Biochemist: What does the starting design look like in place? The target is an NTP transferase domain-containing protein from Actinomycetota, possibly just one domain of it, and the binder is a nanobody.

Target sequence: MTATEEIVGLVPAAGYATRLQPLASSKEVLEIRGRPVMSFLLDRMRLAGCSRIRITTRPEKTDVVEYARREGVEVVLAHPESVSDSLLAGLAGLPNDAVALVGFPDTIWEPDDGFVPLLAEIRAGADIVLGLFEVGEPERCDVVEVSPSGEVRRISVKPERAATNLTWGILAARVASLRGLAGWDEPGRYFDALAGTGTLRSLRLGGPYDDAGTPSALTRLASDRVYDETGRRDPA

Starting nanobody: QVQLQESGGGLVQAGGSLRLSCAASGSTLSGKLVGWYRQAPGKQREFVAISKDDLTSYAGSVKGRFTISRDNAKNTVYLQMNSLEPEDTAVYYCNVRRFLEDYWGQGTQVTVSA

Predicted structure:
């Protein structure tokens, strides 16, 4: 059963880059080091074995639509009012026992096989598995508190004072469990409601995580530093 | 400096096979994301296949016909292309990635005649 399960990548890309305005292009296809930022997520989803990748976007974001079509990514045209609505639109017609991988199209993170251990947890019986990263501006994120044993205790959406520097940046979930986003405008609020119930797991992924949708992240990513063969940054 | 050199392209009749090679120098391929992309005349470059370690993935249009593989001792990645169709005609590019690093070869032409 699980060896034949469908794995689908879901990419919520209907937002506008209000923090980066004015821009000539959509934030999802803004070039970082000569490639559209969404291409980093597509690599990671492909490497994890997605049979299909779906992007939810608006019809007027033609640059995103064109890029998605060129990449063989399915396009769901919608006018979502929240990230949860964007993800729900992407679930249309999917089998409940399929596995969804979720990542944000304006993020760059390591390790590039980071979805693989999340999938392993789903196959071991978890319904939703969050991939956690350390971030420098946690008040801008969904902040995750975990027990010493790794259980999720609380998720705070963009808190005024962050209790940790951990955020969830990616996830794997059964499609059936993601449908529970209905009625929640932020996925982090839904996940917080699941904390302590046994259906929600998390794993720390340990590599860098950057949200290219902020001016500070763009400055860091524009650096001429390159990583060496061990994955550490080299001075340029 | 990482350098990638593709070879193995050429003219082949529909239904035929070719094997492309991409030899890397200046860095090892082990542990890195390697891939093949192609660009037909007048089109944008499109994804064909990627691999890291034992993980592989393919574009739907080539799945079942193309196989990506690697030989770490020769620091070389391959693309075996079977059951070729005229629509596979393109310049094929090798790609190696690690985080923000993105290296491309110069490409090798594959032409599939009816």
């Amino acid at each position: 059963m699980t060896a034949t399960e469908e794995i689908v990548g879901l990419v919520p890309a209907a937002g506008y880059a209000t923090r980066l305005q004015p821009l000539a292009s959509s934030k999802e296809v803004l070039e970082i080091r000569g490639r559209p930022v969404m291409s980093f997520l597509l690599d990671r989803m492909r490497l994890a074995g997605c049979s299909r990748i779906r992007i939810t976007t608006r019809p007027e974001k033609t640059d995103v639509v064109e890029y998605a079509r060129r990449e063989g990514v399915e396009v769901v045209l919608a006018h979502p009012e929240s990230v949860s609505d964007s993800l729900l639109a992407g679930l249309a017609g999917l089998p409940n026992d399929a596995v969804a991988l979720v990542g944000f199209p304006d993020t760059i993170w390591e390790p590039d096989d980071g979805f693989v251990p999340l999938l392993a947890e789903i196959r071991a019986g978890a319904d939703i598995v969050l991939g956690l990263f350390e971030v420098g501006e946690p008040e801008r994120c969904d902040v995750v508190e975990v027990s010493p044993s790794g259980e999720v205790r609380r998720i705070s959406v963009k808190p005024e004072r962050a209790a940790t520097n951990l955020t969830w940046g990616i996830l794997a979930a059964r499609v059936a469990s993601l449908r529970g986003l209905a009625g929640w405008d932020e996925p982090g609020r839904y996940f917080d409601a699941l904390a302590g119930t046994g259906t929600l797991r998390s794993l720390r992924l340990g590599g860098p995580y950057d949200d290219a949708g902020t001016p500070s992240a763009l400055t860091r990513l524009a650096s001429d530093r390159v990583y060496d063969e061990t994955g550490r940054r080299d001075p340029a | 400096q990482v350098q990638l050199q593709e070879s193995g392209g050429g003219l082949v009749q529909a239904g035929g096979s070719l094997r492309l090679s991409c030899a890397a120098s200046g860095s090892t391929l082990s542990g890195k994301l390697v891939g093949w992309y192609r660009q037909a005349p007048g089109k944008q470059r499109e994804f064909v296949a990627i691999s890291k370690d034992d993980l592989t993935s393919y574009a739907g249009s080539v799945k079942g016909r193309f196989t990506i593989s690697r030989d770490n001792a020769k620091n070389t990645v391959y693309l075996q292309m079977n059951s070729l169709e005229p629509e596979d005609t393109a310049v094929y590019y090798c790609n190696v990635r690690r985080f923000l690093e993105d290296y491309w070869g110069q490409g090798t032409q594959v032409t599939v005649s009816a």

Structural biologist: The structures and all effects on binding come from a computational model's assessment of the interface, not from measurement. Numbering is sequential along each chain, not by an antibody scheme.

The nanobody's Leu33 in CDR1 and Ile50, Lys52 and Leu55 in CDR2 gather around the target's helical Leu47. In CDR3, Phe99 and Leu100 cover a patch that includes target Phe40, Ile108 and Tyr227. Salt bridges join binder Lys52 to target Asp112 and binder Arg97 to target Asp43.

Biochemist: What does L55G do in CDR2?

Structural biologist: It makes a far poorer predicted binder. Leu55 rests against target Leu47, and with glycine the model cannot place the nanobody reliably. Lost hydrophobic contact and a looser backbone may both contribute.

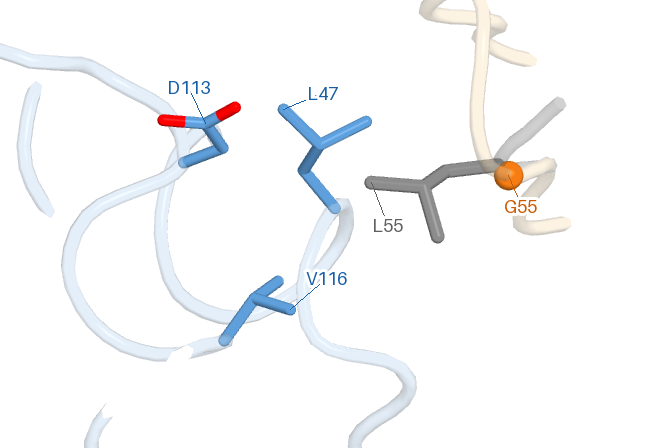
L55G overlaid on the earlier pose, with the old side chain in gray, the new residue in orange and target Leu47, Asp113 and Val116 in blue. Throughout, dashed lines are the polar contacts of just the one model drawn; some don't hold up in repeat predictions, and the text doesn't count them.

Biochemist: And S57D, in the same loop?

Structural biologist: It is predicted to be strongly deleterious. Ser57 hydrogen bonds to the backbone of target Arg46, whereas the variant has no dependable binding mode. A carboxylate may be a poor partner for backbone carbonyls, since it cannot donate a hydrogen bond.

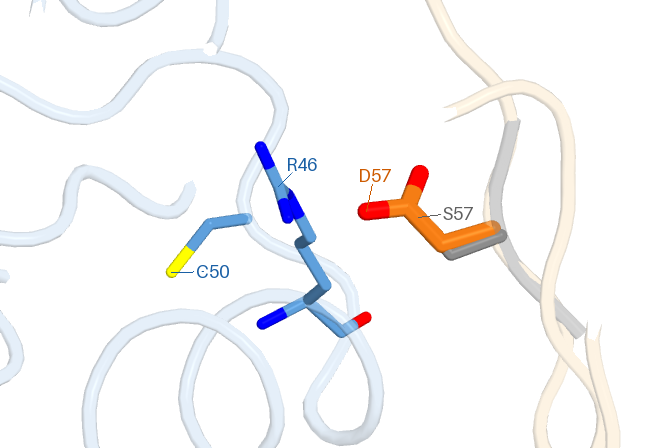
S57D overlaid on the earlier pose, beside target Arg46 and Cys50.

Biochemist: How does F99S in CDR3 fare?

Structural biologist: The predicted effect is negative. The ring lies against target Ile108, Glu110, Pro208 and Tyr227, while serine only grazes target Phe40 and Glu110. Binder Ile50 also loses contact with target Leu47. Serine is probably too small and polar to cover this patch.

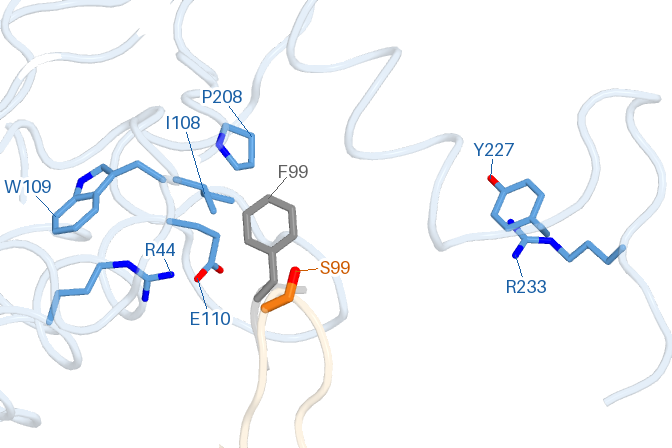
F99S with target residues including Ile108, Glu110, Pro208 and Tyr227.

Biochemist: What about K32T in CDR1?

Structural biologist: It is inferior by the score. Neither lysine nor threonine keeps a consistent contact with the target, so the contacts do not explain this.

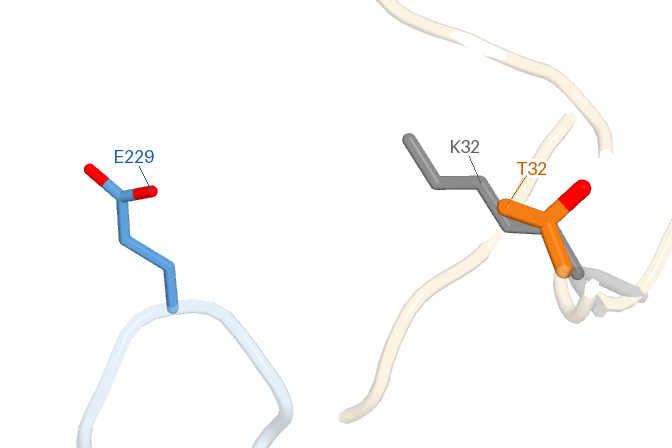
K32T shown with target Glu229.

Biochemist: Suppose CDR3 takes R98L, L100I and D102E together?

Structural biologist: That variant is a much poorer predicted binder. Position 98 trades a hydrogen bond to the backbone of target Asp228 for packing against target Tyr227 and Gly231. Position 100 keeps target Arg33 and Phe40 but exchanges Ile108 for Ile32, and position 102 stays against target Arg35. New contacts appear, including a salt bridge from binder Glu101 to target Arg33, yet they do not compensate. No single mutation can be blamed.

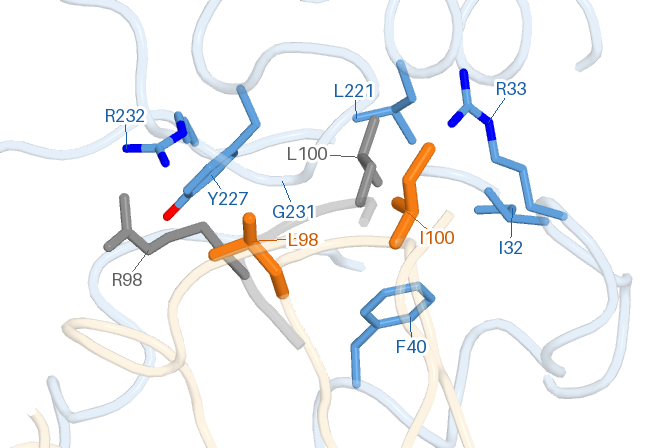
L100I and R98L with target residues including Ile32, Arg33, Phe40, Tyr227 and Gly231.

Biochemist: What happens with S57T?

Structural biologist: It is predicted to be deleterious. Threonine keeps serine's hydrogen bond to the backbone of target Arg46 and adds packing against that residue, so the contacts show no obvious loss. Its branched side chain may fit CDR2 less comfortably.

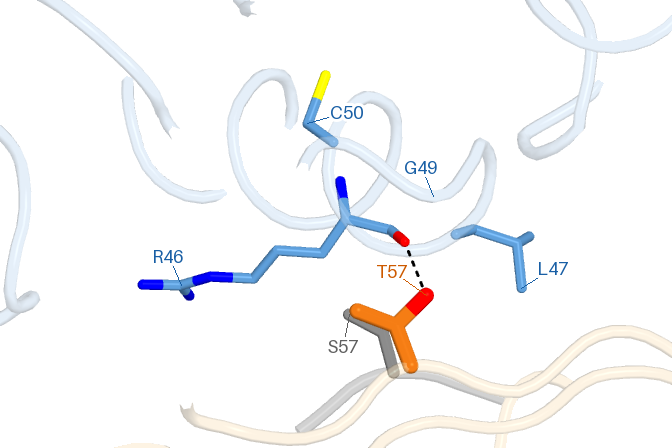
S57T beside target Arg46, Leu47, Gly49 and Cys50.

Biochemist: And I50V, also in CDR2?

Structural biologist: The predicted effect is large and negative. Ile50 sits against target Arg46 and Leu47, and with valine the model finds no convincing placement. Only one carbon is removed, which suggests that packing against this helix depends on isoleucine's full reach.

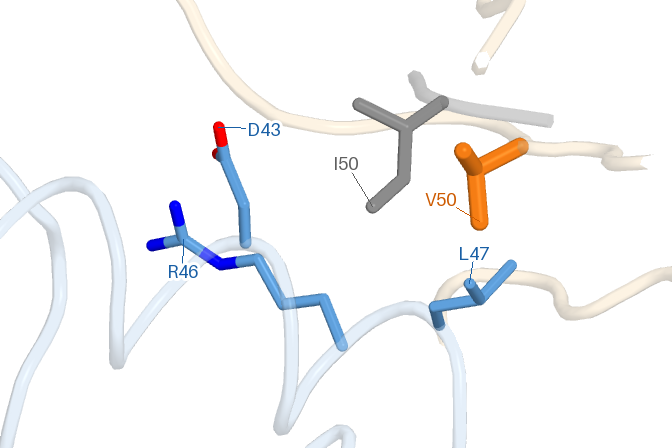
I50V with target Asp43, Arg46 and Leu47.

Biochemist: What does R98K do in CDR3?

Structural biologist: It gives a better predicted binder and replaces the starting design as the current lead. Arginine hydrogen bonds to the backbone of target Asp228, whereas lysine lies against target Glu229. The positive charge is kept, and the slimmer side chain may suit this acidic loop better.

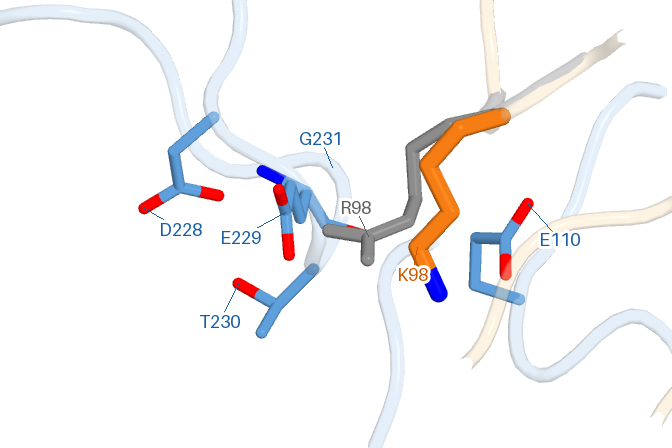
R98K with target residues including Asp228, Glu229 and Gly231.

Biochemist: On that background, what about S30I, L33I and E101D?

Structural biologist: Together they are predicted to be beneficial, and all three join R98K in the current lead. In CDR1, position 30 has no lasting target contact before or after, while position 33 keeps target Leu47 and shifts from target Asp43 to Asp112. In CDR3, Glu101 brushes target Tyr227, and Asp101 instead brushes target Arg33 and Arg225. Repacking around target Leu47 might help, but the contributions cannot be separated.

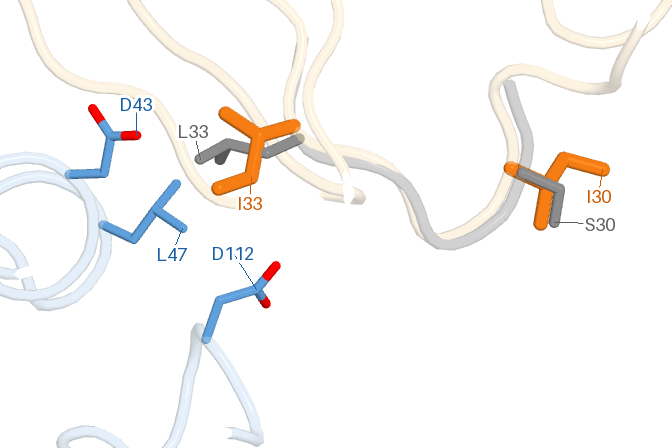
L33I and S30I with target Asp43, Leu47 and Asp112.

Biochemist: How does L100R compare?

Structural biologist: It is far inferior by the score. In the current lead, Leu100 nestles among target Arg33, Phe40, Ile108, Leu221 and Tyr227. Arginine gains a hydrogen bond to that tyrosine, but loses Ile108 and Leu221 and brings its positive charge close to Arg33. A salt bridge from binder Lys52 to target Asp113 also disappears. A largely hydrophobic site edged by arginine probably disfavors another cation.

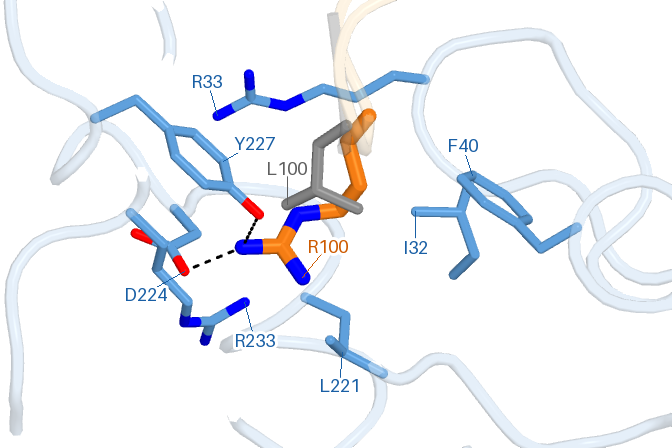
L100R with target residues including Arg33, Phe40, Leu221 and Tyr227.

Biochemist: And F99Q next door?

Structural biologist: It yields a poorer predicted binder. Glutamine keeps target Tyr227 and hydrogen bonds to the backbone of target Asp228, but gives up target Ile108, Glu110 and Pro208. As with serine, a polar side chain seems unable to replace the ring's broad packing surface.

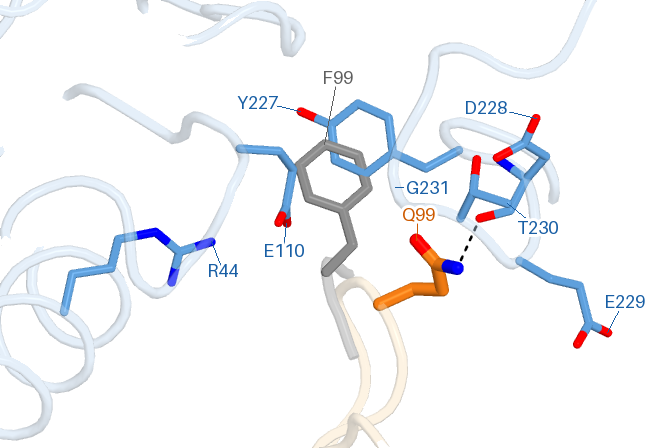
F99Q with target residues including Glu110, Tyr227 and Asp228.

Biochemist: What comes of S51W in CDR2?

Structural biologist: The predicted effect is negative. Serine and tryptophan both make only glancing contact with target Leu47, so the added bulk brings no new packing. The contacts leave the decline unexplained.

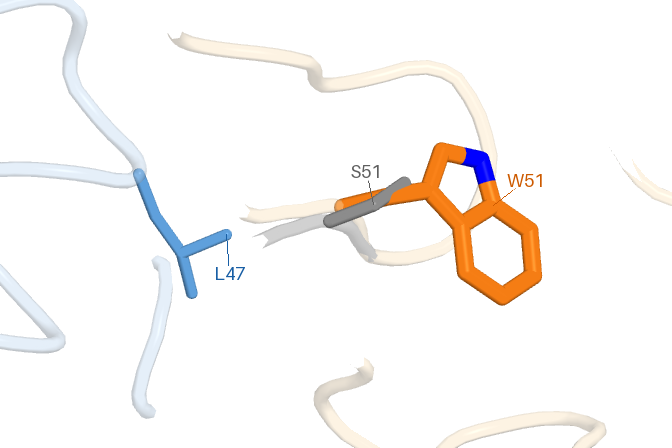
S51W shown with target Leu47.

Biochemist: What if L55P, R97T and L100F are combined?

Structural biologist: The set is predicted to be strongly deleterious. In the current lead, Leu55 touches target Leu47 and Val116, Arg97 pairs with target Asp43, and Leu100 occupies the site around target Phe40. The variant has no trustworthy docked arrangement. Proline could distort CDR2, threonine cannot form the salt bridge, and phenylalanine could crowd its site, but none is tested alone.

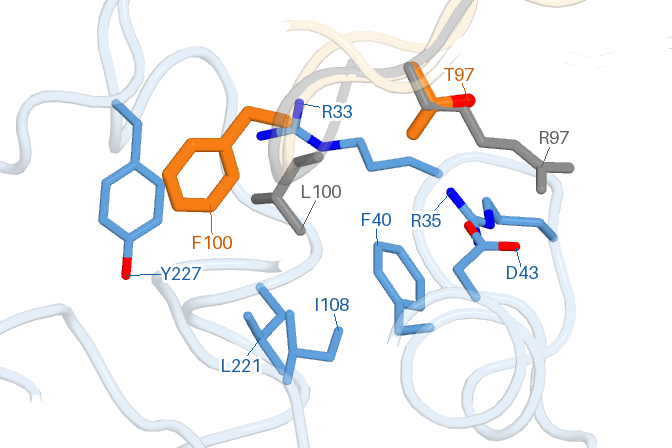
L100F and R97T overlaid on the earlier pose, with target residues including Arg35, Phe40, Asp43 and Ile108.

Biochemist: How does S57N fare?

Structural biologist: It is superior by the score and is carried into the current lead. Ser57 in the preceding lead simply rests against target Arg46. Asparagine keeps that contact and hydrogen bonds to the backbones of target Arg46 and Cys50. A close approach of like charges, binder Asp53 and target Asp113, also goes away. The neutral amide can donate hydrogen bonds, unlike aspartate, and reaches farther than serine or threonine, which may explain the preference.

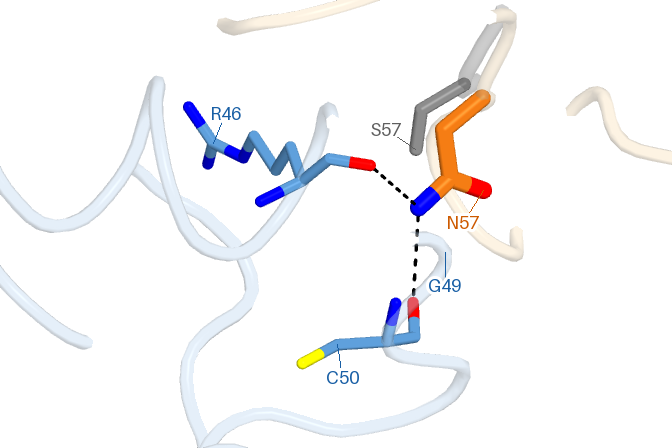
S57N beside target Arg46, Gly49 and Cys50.

Biochemist: What about L100Y?

Structural biologist: It is a poorer predicted binder. Tyrosine retains leucine's contacts with target Arg33, Phe40, Ile108 and Tyr227 and adds Ile32, but binder Lys98 loses its contact with target Glu229. The larger ring may shift CDR3 at its neighbor's expense.

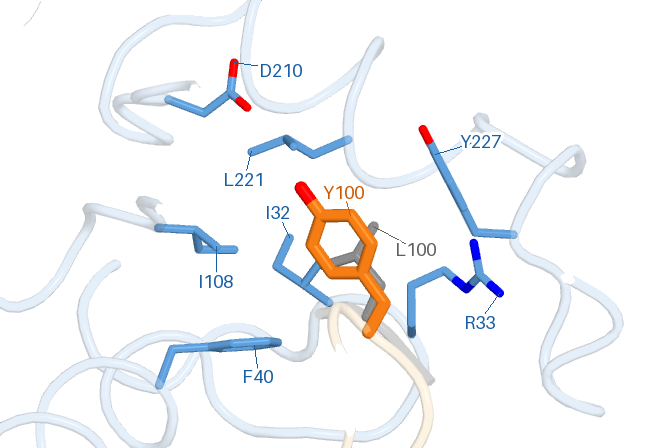
L100Y with target residues including Ile32, Arg33, Phe40, Ile108 and Tyr227.

Biochemist: Which design comes out best overall?

Structural biologist: The one carrying S30I, L33I, S57N, R98K and E101D. It is a far better predicted binder than the starting nanobody, and its interface is modelled with confidence.

Its sequence: QVQLQESGGGLVQAGGSLRLSCAASGSTLIGKIVGWYRQAPGKQREFVAISKDDLTNYAGSVKGRFTISRDNAKNTVYLQMNSLEPEDTAVYYCNVRKFLDDYWGQGTQVTVSA

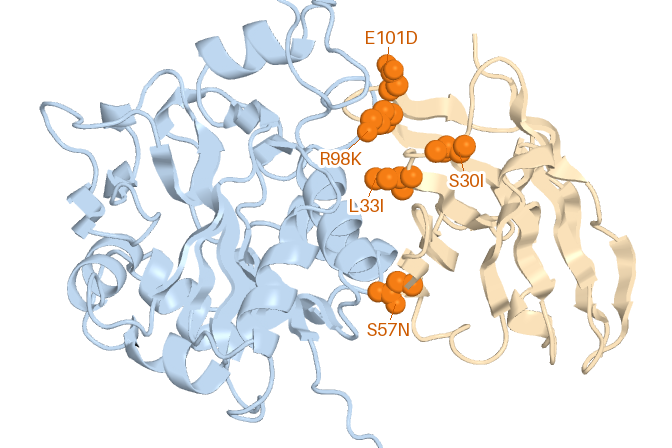
The whole final complex, with the target in pale blue, the binder in pale orange and the side chains that differ from the start as orange spheres.

Biochemist: So what does this target want from a binder?

Structural biologist: The predictions favor hydrophobic packing in two areas. Around target Leu47, they favor aliphatic side chains on the binder: Ile50 and Leu55, accompanied by Ile33. Around target Phe40, Ile108 and Tyr227, they favor an aromatic ring at binder position 99 and leucine at 100.

Beside these areas, they favor a neutral amide at binder position 57 to engage the target backbone, and lysine at 98 against target Glu229. The best model also has salt bridges from binder Lys52 to target Asp112 and Asp113, binder Arg97 to target Asp43, and binder Asp101 to target Arg33, though no variant isolates their value.

They argue against shortening binder residues 50 or 55, aspartate or threonine at 57, polar replacements at 99, and arginine or tyrosine at 100. Threonine at 32 and tryptophan at 51 are also disfavored, for unclear reasons. At 99 and 100, a new hydrogen bond is not predicted to repay the loss of hydrophobic packing.